User: How can a nanobody grip a mostly helical surface where greasy methionine and valine side chains lie among hydroxyls and charges? The target is an SCP2 domain-containing protein from Spirochaetales.

Target: MDEKLMYLGKSWRDEGLKLLQSEIDPQKMHNVTTSMVDIYEHGPEGKEFFLFLKCEDGKVVTFETGEVPAPEAEFIIRGPYSVFASITRGELSSTRALMTGKLRLKGNMAKAVRLAPLADRVNKVLSMIPTDYREV

Starting nanobody: DVQLVESGGGLVQAGGSLRLSCAASGFTFSDYNMYWGRQAPGKGREWVSDINPDGSRTYYASSVKGRFTISRDNAKNTLYLQMNNLKPEDTALYYCVKLASYDDELRFVWGQGTQVTVSS

Co-folded model of the target and the binder:
């Protein structure tokens, strides 16, 4: 009876937004106002995808996924689709991926360090979604 | 000021165990991923393990997976590394590590280190 949702698909995005808004305490997000976009390279069928998230006062107000082009964001993280999938599944830490060059980050680095725990909370919530990552 | 002070190193026979501790101060410990790194004689620094803020996700280098366990006590601002079934190749200076920024670049802050020596 396991129903898996396609990673970054419409149903996955809708479930993700619901979970992010119900499971994340704005205070534990440090009441942050920010936006971030992950750009997934080398995805299924050779396509690039995005995951966009916007917070206002610690509340997730926007969560979008799709094929590029992506929304503009304060922080832009780019890297292989497989790396992002591994991070969401809890197989690879995002910080180690950044420091080893598997992901590339644009944005203010001091703020990025402060926001790293928030990204961990987001990934943990998204990992609750039964997901077909479409990796061969 | 970020301070990371490691302890618990020592000399141990192969197959033995040690538990390392890292006392952290100068930042909100429970908000951050924490890391163990090591540097063996004549080698560069090597990542060993990391743990997310609430401890629910842990990560290990392949050379230590199954033998080492990272943990944290957020109430005590302390990071731990339980090292079991130690091997001579585990001989190294072990460091507690935190991500930081300096001059708008991401950098690791490394503690002072605690020496682990594994004899055959």
């Amino acid at each position: 009876m396991d129903e898996k949702l396609m990673y970054l698909g419409k149903s996955w995005r809708d479930e993700g937004l619901k979970l992010l808004q119900s499971e994340i305490d704005p205070q534990k997000m440090h009441n942050v106002t920010t936006s971030m976009v992950d750009i997934y390279e080398h995805g299924p069928e050779g396509k690039e995808f995005f995951l966009f998230l916007k917070c206002e006062d610690g509340k997730v107000v926007t969560f979008e996924t799709g094929e590029v082009p992506a929304p503009e964001a304060e922080f832009i993280i780019r890297g292989p689709y497989s790396v992002f999938a591994s991070i969401t599944r809890g197989e690879l830490s995002s910080t180690r991926a950044l420091m080893t060059g598997k992901l590339r980050l644009k944005g203010n680095m001091a703020k990025a360090v402060r926001l790293a725990p928030l990204a961990d909370r987001v990934n943990k919530v998204l990992s609750m979604i039964p997901t077909d990552y479409r990796e061969v | 000021d970020v301070q990371l002070v490691e302890s618990g190193g020592g000399l141990v026979q192969a197959g033995g165990s040690l538990r390392l501790s890292c006392a952290a101060s100068g930042f909100t410990f429970s908000d951050y991923n924490m890391y163990w790194g090591r540097q063996a004689p004549g080698k560069g620094r090597e990542w060993v393990s990391d743990i997310n803020p609430d401890g629910s996700r842990t990560y290990y280098a392949s050379s230590v997976k199954g033998r080492f366990t990272i943990s944290r006590d957020n109430a005590k601002n302390t990071l731990y590394l339980q090292m079991n079934n130690l091997k001579p190749e585990d001989t190294a200076l072990y460091y507690c590590v935190k991500l930081a920024s300096y001059d708008d670049e991401l950098r690791f802050v490394w503690g002072q280190g605690t020496q682990v020596t594994v004899s055959s």

Reply: It has to cover nonpolar patches while finding partners for the polar groups it buries. All structures and binding changes here are computed, not measured. Numbering is sequential along each chain, and each variant is built on and compared with the incumbent, the best design so far.

User: Binder Tyr32, in CDR1, rests against target Val113. Any binding benefit from Tyr32 to Phe?

Reply: None; it's a large predicted liability, with no reliable pose. The hydroxyl may matter, though the starting contacts don't show why.

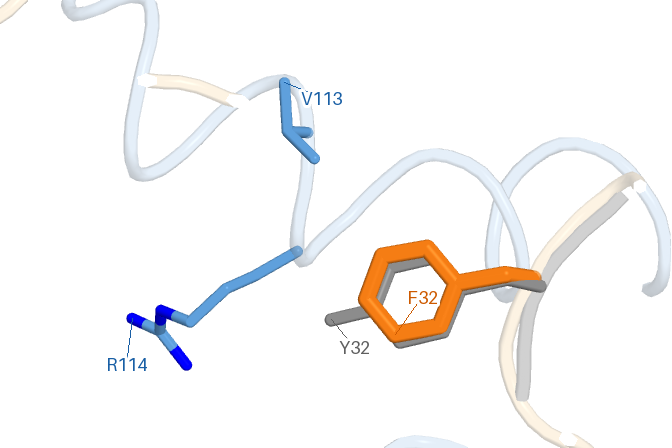
Tyr32 to Phe on the earlier pose near target Val113 and Arg114, with the old side chain gray, the new orange and the target blue. These views use one predicted model apiece and draw its polar contacts as dashes; some don't hold up in repeat predictions, and the text doesn't count them.

User: Binder Asp50 hydrogen-bonds to target Ser93, and binder Glu105 grazes target Met109. Do Asp50 to Glu and Glu105 to Met help or hurt?

Reply: They improve predicted binding and carry forward. Both contacts persist. Glutamate's longer reach from CDR2 may help, but neither substitution is isolated.

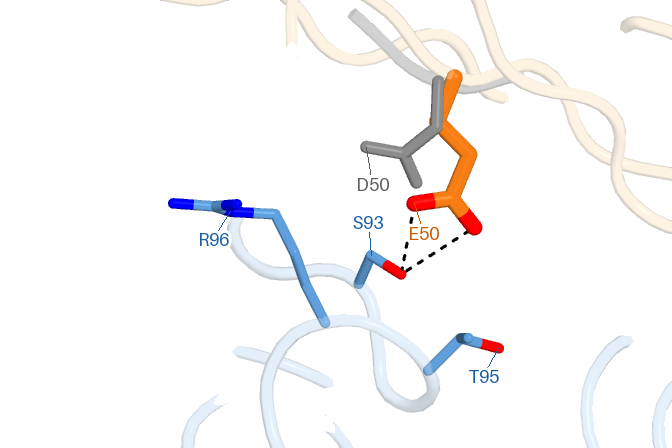
Asp50 to Glu beside target Ser93, Thr95 and Arg96.

User: In CDR2, Asn52 hydrogen-bonds to target Asp120. Rate Asn52 to Pro for affinity.

Reply: Positive, by prediction, so it joins the incumbent. Proline only brushes Asp120, but binder Asn33 now bonds to it and binder Tyr32 meets target Arg114. This rearrangement perhaps outweighs binder Asp54's lost salt bridge to target Lys124.

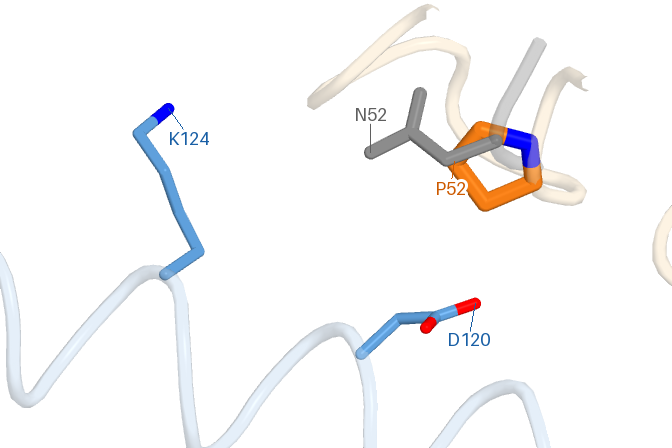
Asn52 to Pro near target Asp120 and Lys124.

User: Binder Tyr32 now touches target Val113 and bonds to Arg114, while binder Asn33 bonds to target Asp120. Is Tyr32 to Phe with Asn33 to Gln worth pursuing?

Reply: No, modelled binding is far worse. Phe32 moves to target Met99, and Gln33 meets that residue's backbone and Gly101. CDR1 appears to slip away from its former partners.

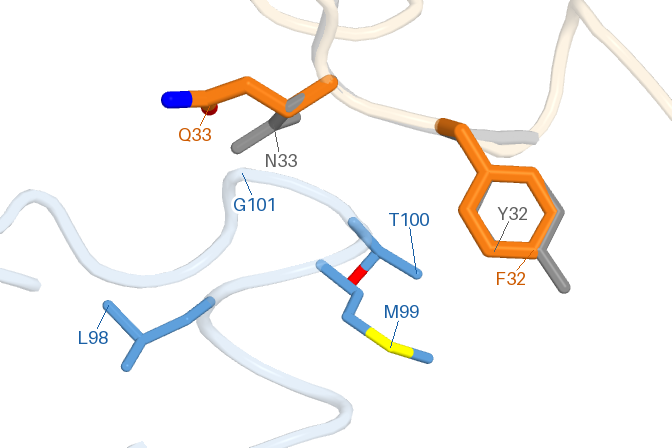
Tyr32 to Phe and Asn33 to Gln near target Met99 and Gly101, with the old binder on the new pose.

User: I need to at least match the incumbent. Does Arg107 to Gly, where CDR3 skims target Met99, clear that bar?

Reply: Yes, it roughly matches in predicted binding, though the incumbent stays. Glycine also skims Met99, suggesting the arginine contributes little.

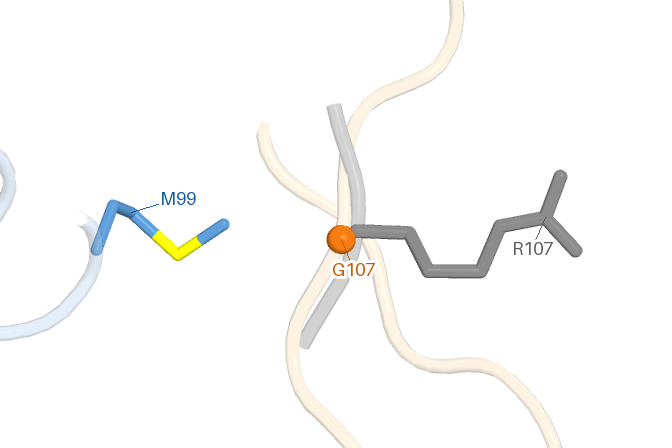
Arg107 to Gly beside target Met99.

User: Binder Asp31 and Asn33 hydrogen-bond to target His30 and Asp120, respectively. Any benefit from Asp31 to Ser with Asn33 to Ala?

Reply: None; predicted binding is worse. Serine merely grazes target His30 and Pro117, and alanine has no steady partner. The lost hydrogen bonds are the likely cost.

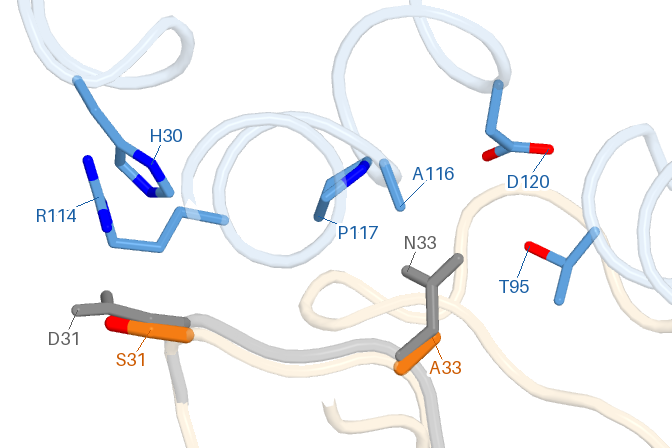
Asp31 to Ser and Asn33 to Ala near target His30, Pro117 and Asp120.

User: Binder Glu50 bonds to target Ser93. Binder Arg57 bonds to target Ser127 and the backbone of Ile87 and Thr88. Are Glu50 to Asp and Arg57 to Asn an improvement or a liability?

Reply: A severe predicted liability, without a dependable pose. Both side chains shorten, and asparagine probably cannot reach arginine's partners.

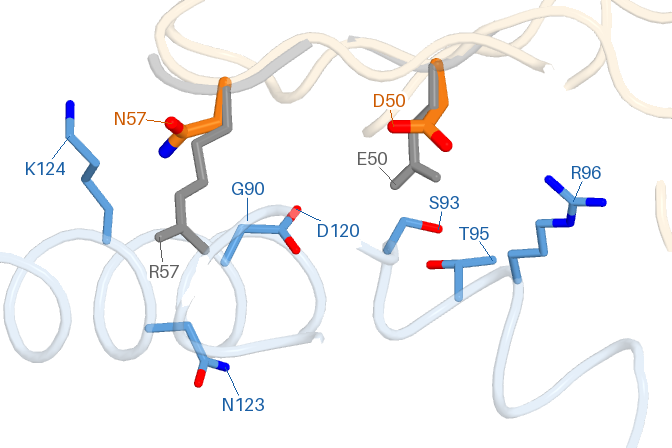
Glu50 to Asp and Arg57 to Asn on the earlier pose near target Gly90, Ser93 and Lys124.

User: Binder Arg57 also lies against target Gly90 and Lys124, and Phe108 in CDR3 against target Thr95 and Met99. Rate Arg57 to Asn with Phe108 to Asn.

Reply: Strongly negative for predicted affinity, and no convincing pose emerges. Losing arginine's reach, the ring's nonpolar cover, or both could be responsible.

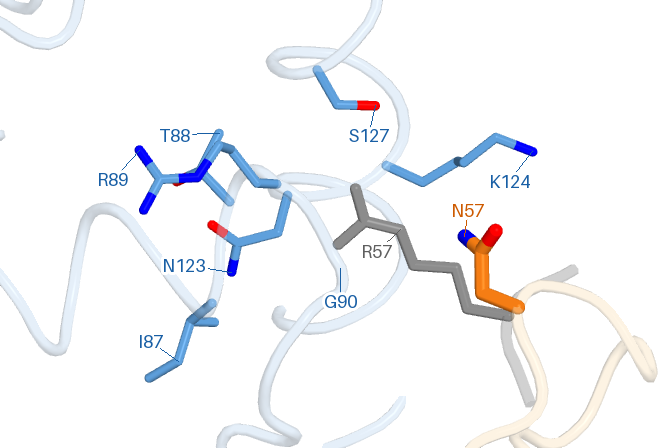
Arg57 to Asn on the earlier pose near target Ile87, Thr88 and Ser127.

User: Binder Asp54 and Ser56 lightly touch target Arg121 and Lys124, respectively. Is Asp54 to Asn with Ser56 to Ile worth pursuing?

Reply: No, expected binding is far worse and the pose uncertain. Such light contacts hardly explain it, although removing charge and adding grease beside basic residues may hurt.

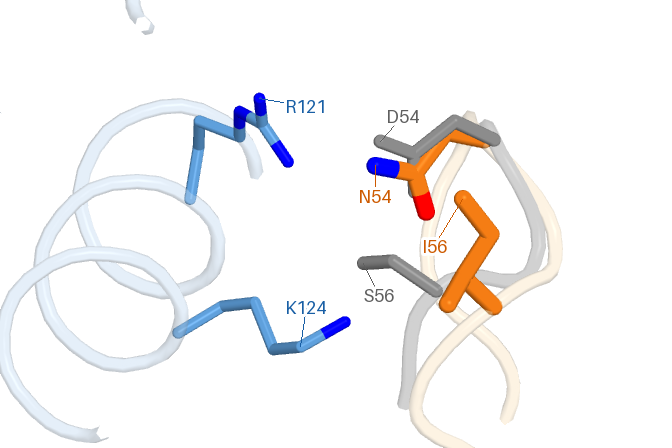
Asp54 to Asn and Ser56 to Ile on the earlier pose near target Arg121 and Lys124.

User: Binder Tyr35 hydrogen-bonds to target Thr95, and binder Arg57 holds the target's backbone. Does Tyr35 to Asn with Arg57 to His at least equal the incumbent?

Reply: No, it is predicted to fall short. Asn35 makes no lasting contact, and His57 keeps only target Lys124. Both seem too short for the old hydrogen bonds.

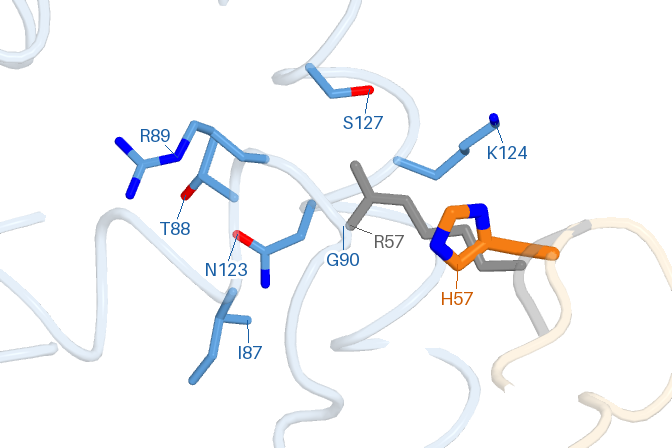
Arg57 to His near target Ile87, Thr88 and Lys124.

User: Leu99 in CDR3 nestles among target Thr95, Met99 and Val113. Any benefit from Leu99 to Ile?

Reply: None; the computed loss is large. Isoleucine retains only Met99. The two are similarly hydrophobic, so branching nearer the backbone probably spoils the fit.

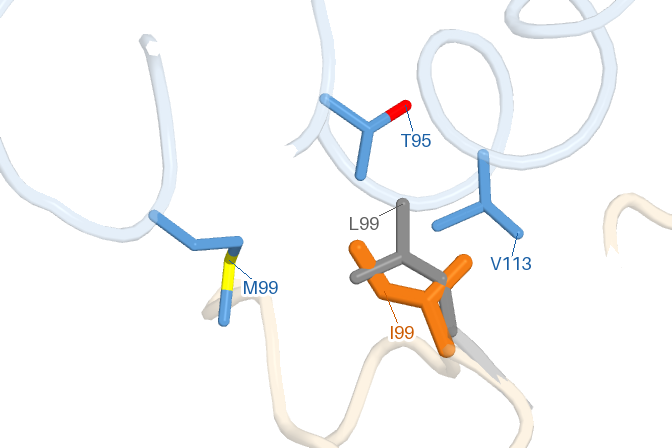
Leu99 to Ile among target Thr95, Met99 and Val113.

User: Binder Tyr32 contacts target Val113 and Arg114, and binder Phe108 covers target Thr95 and Met99. Do Tyr32 to Asp and Phe108 to Val help or hurt?

Reply: They hurt predicted binding badly, leaving no trustworthy pose. The smaller side chains presumably cannot replace the aromatic packing.

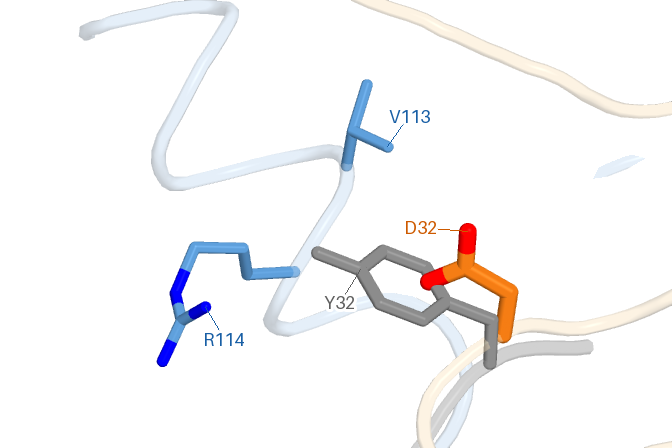
Tyr32 to Asp near target Val113 and Arg114.

User: Binder Glu50 bonds to target Ser93 but sits near the like-charged Asp120, while binder Arg107 grazes target Met99. Rate Glu50 to Asn with Arg107 to Lys.

Reply: Strongly negative in the prediction, with no settled pose. Since binder position 107 tolerates glycine, suspicion falls on losing the glutamate.

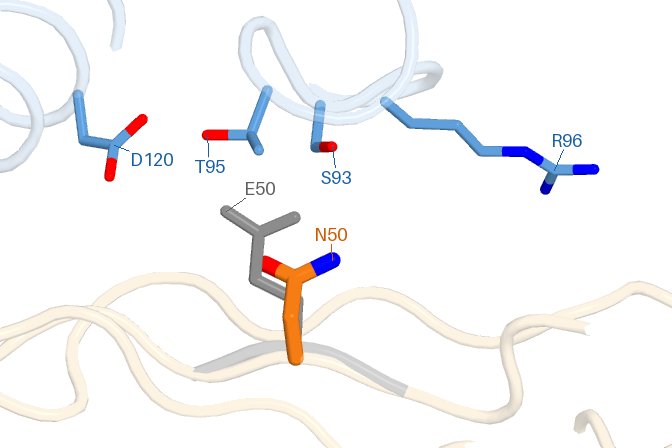
Glu50 to Asn on the earlier pose near target Ser93 and Asp120.

User: Binder Asn33 hydrogen-bonds to target Asp120. Is Asn33 to Pro worth pursuing?

Reply: No, modelled binding is far worse. Proline leans on target Ala116 and Pro117 but cannot donate a hydrogen bond, and it may also distort CDR1.

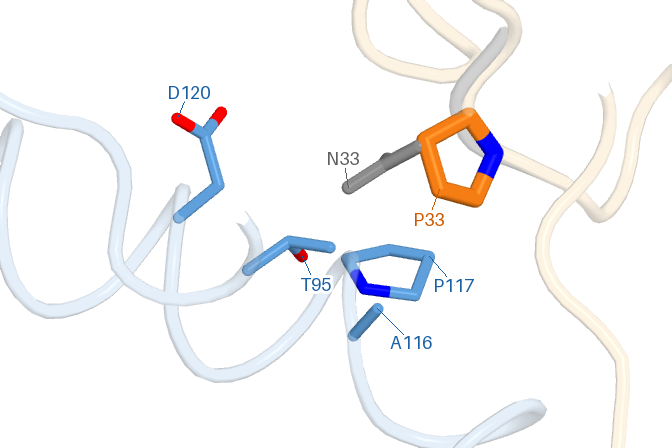
Asn33 to Pro near target Ala116, Pro117 and Asp120.

User: Binder Asn33 and Tyr35 bond to target Asp120 and Thr95, respectively. Does Asn33 to Gln with Tyr35 to Phe clear the incumbent's bar?

Reply: Yes, it surpasses it in predicted binding and becomes the incumbent. Gln33 takes over the Thr95 hydrogen bond and touches target Pro117, while Phe35 still presses on Thr95. Binder Asp54 and Ser56 gain polar contacts with target Lys124. The substitutions may be complementary, and glutamine's earlier poor showing may reflect its pairing with Phe32.

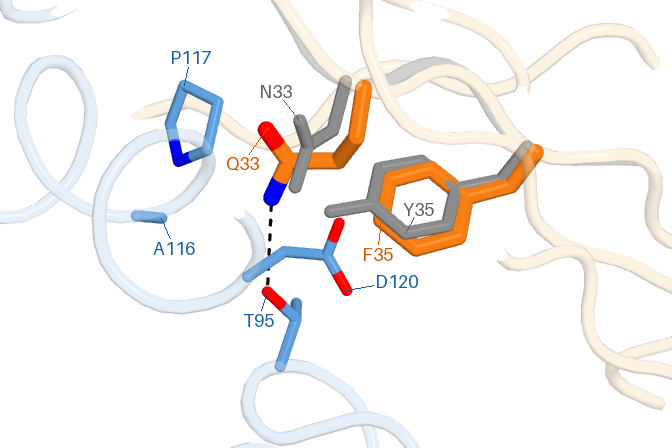
Asn33 to Gln and Tyr35 to Phe near target Thr95, Pro117 and Asp120.

User: Binder Asp54 now forms salt bridges with target Arg121 and Lys124, and Leu106 in CDR3 touches target Met99 and Met109. Any benefit from Asp54 to Leu with Leu106 to Pro?

Reply: None; it's a major predicted liability, with no credible pose. Lost charge pairing, lost methionine packing or a kinked loop could each contribute.

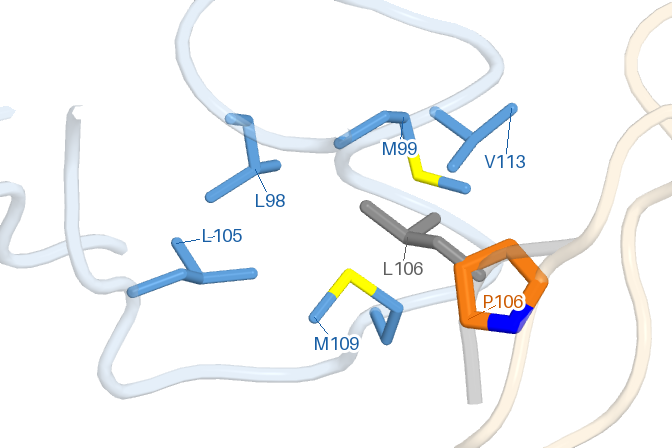
Leu106 to Pro near target Met99 and Met109.

User: Binder Glu50 bonds to target Ser93, and Ser101 in CDR3 touches target Met109. Are Glu50 to Arg and Ser101 to Met an improvement or a liability?

Reply: A large predicted liability. The pose changes, with Arg50 grazing target Leu105 and Met109, and binder Met101 meeting target Thr95 and Met99. The added bulk or reversed charge probably disrupts the earlier fit.

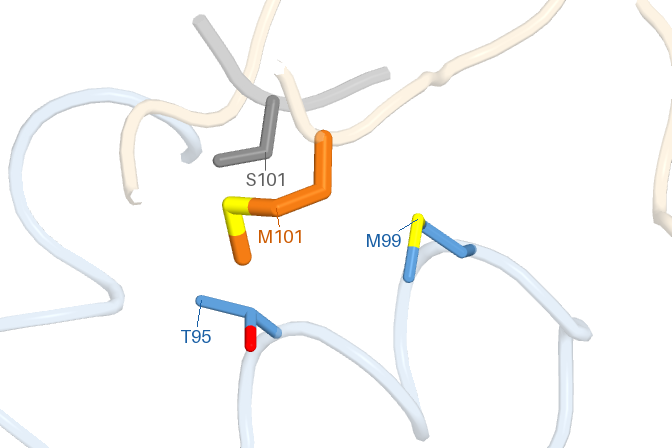
Ser101 to Met near target Thr95 and Met99, with the old binder on the new pose.

User: Which design is best overall?

Reply: The one carrying Asn33 to Gln, Tyr35 to Phe, Asp50 to Glu, Asn52 to Pro and Glu105 to Met. It is predicted to bind far better than the start.

Final nanobody: DVQLVESGGGLVQAGGSLRLSCAASGFTFSDYQMFWGRQAPGKGREWVSEIPPDGSRTYYASSVKGRFTISRDNAKNTLYLQMNNLKPEDTALYYCVKLASYDDMLRFVWGQGTQVTVSS

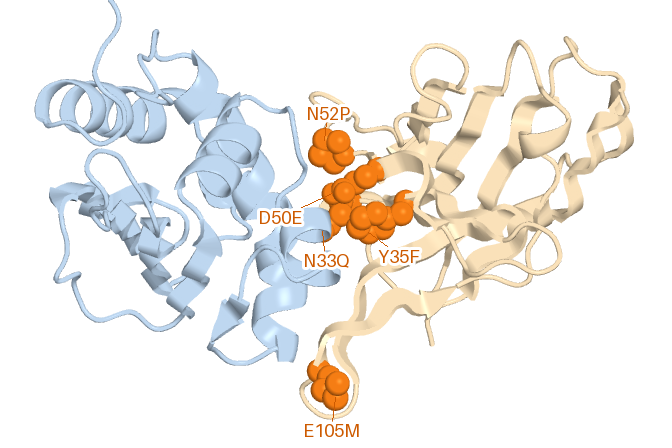
The final complex, with the target pale blue, the binder pale orange and the substituted side chains as orange spheres.

User: What does this target want from a binder?

Reply: The predictions favor closely fitted nonpolar side chains over target Thr95, Met99, Met109 and Val113, supplied by binder Tyr32, Phe35, Leu99, Leu106 and Phe108. Even the conservative Tyr32 to Phe and Leu99 to Ile are costly.

Around that patch, they favor Pro52 and polar side chains that reach their target partners: Gln33 to Thr95, Glu50 to Ser93, Asp54 to Arg121 and Lys124, and Arg57 to the backbone of Ile87 and Thr88.

On the binder, they disfavor proline at 33 and, less certainly because those substitutions come in pairs, shortening Arg57, shrinking Phe108 or removing the acids at 50 and 54.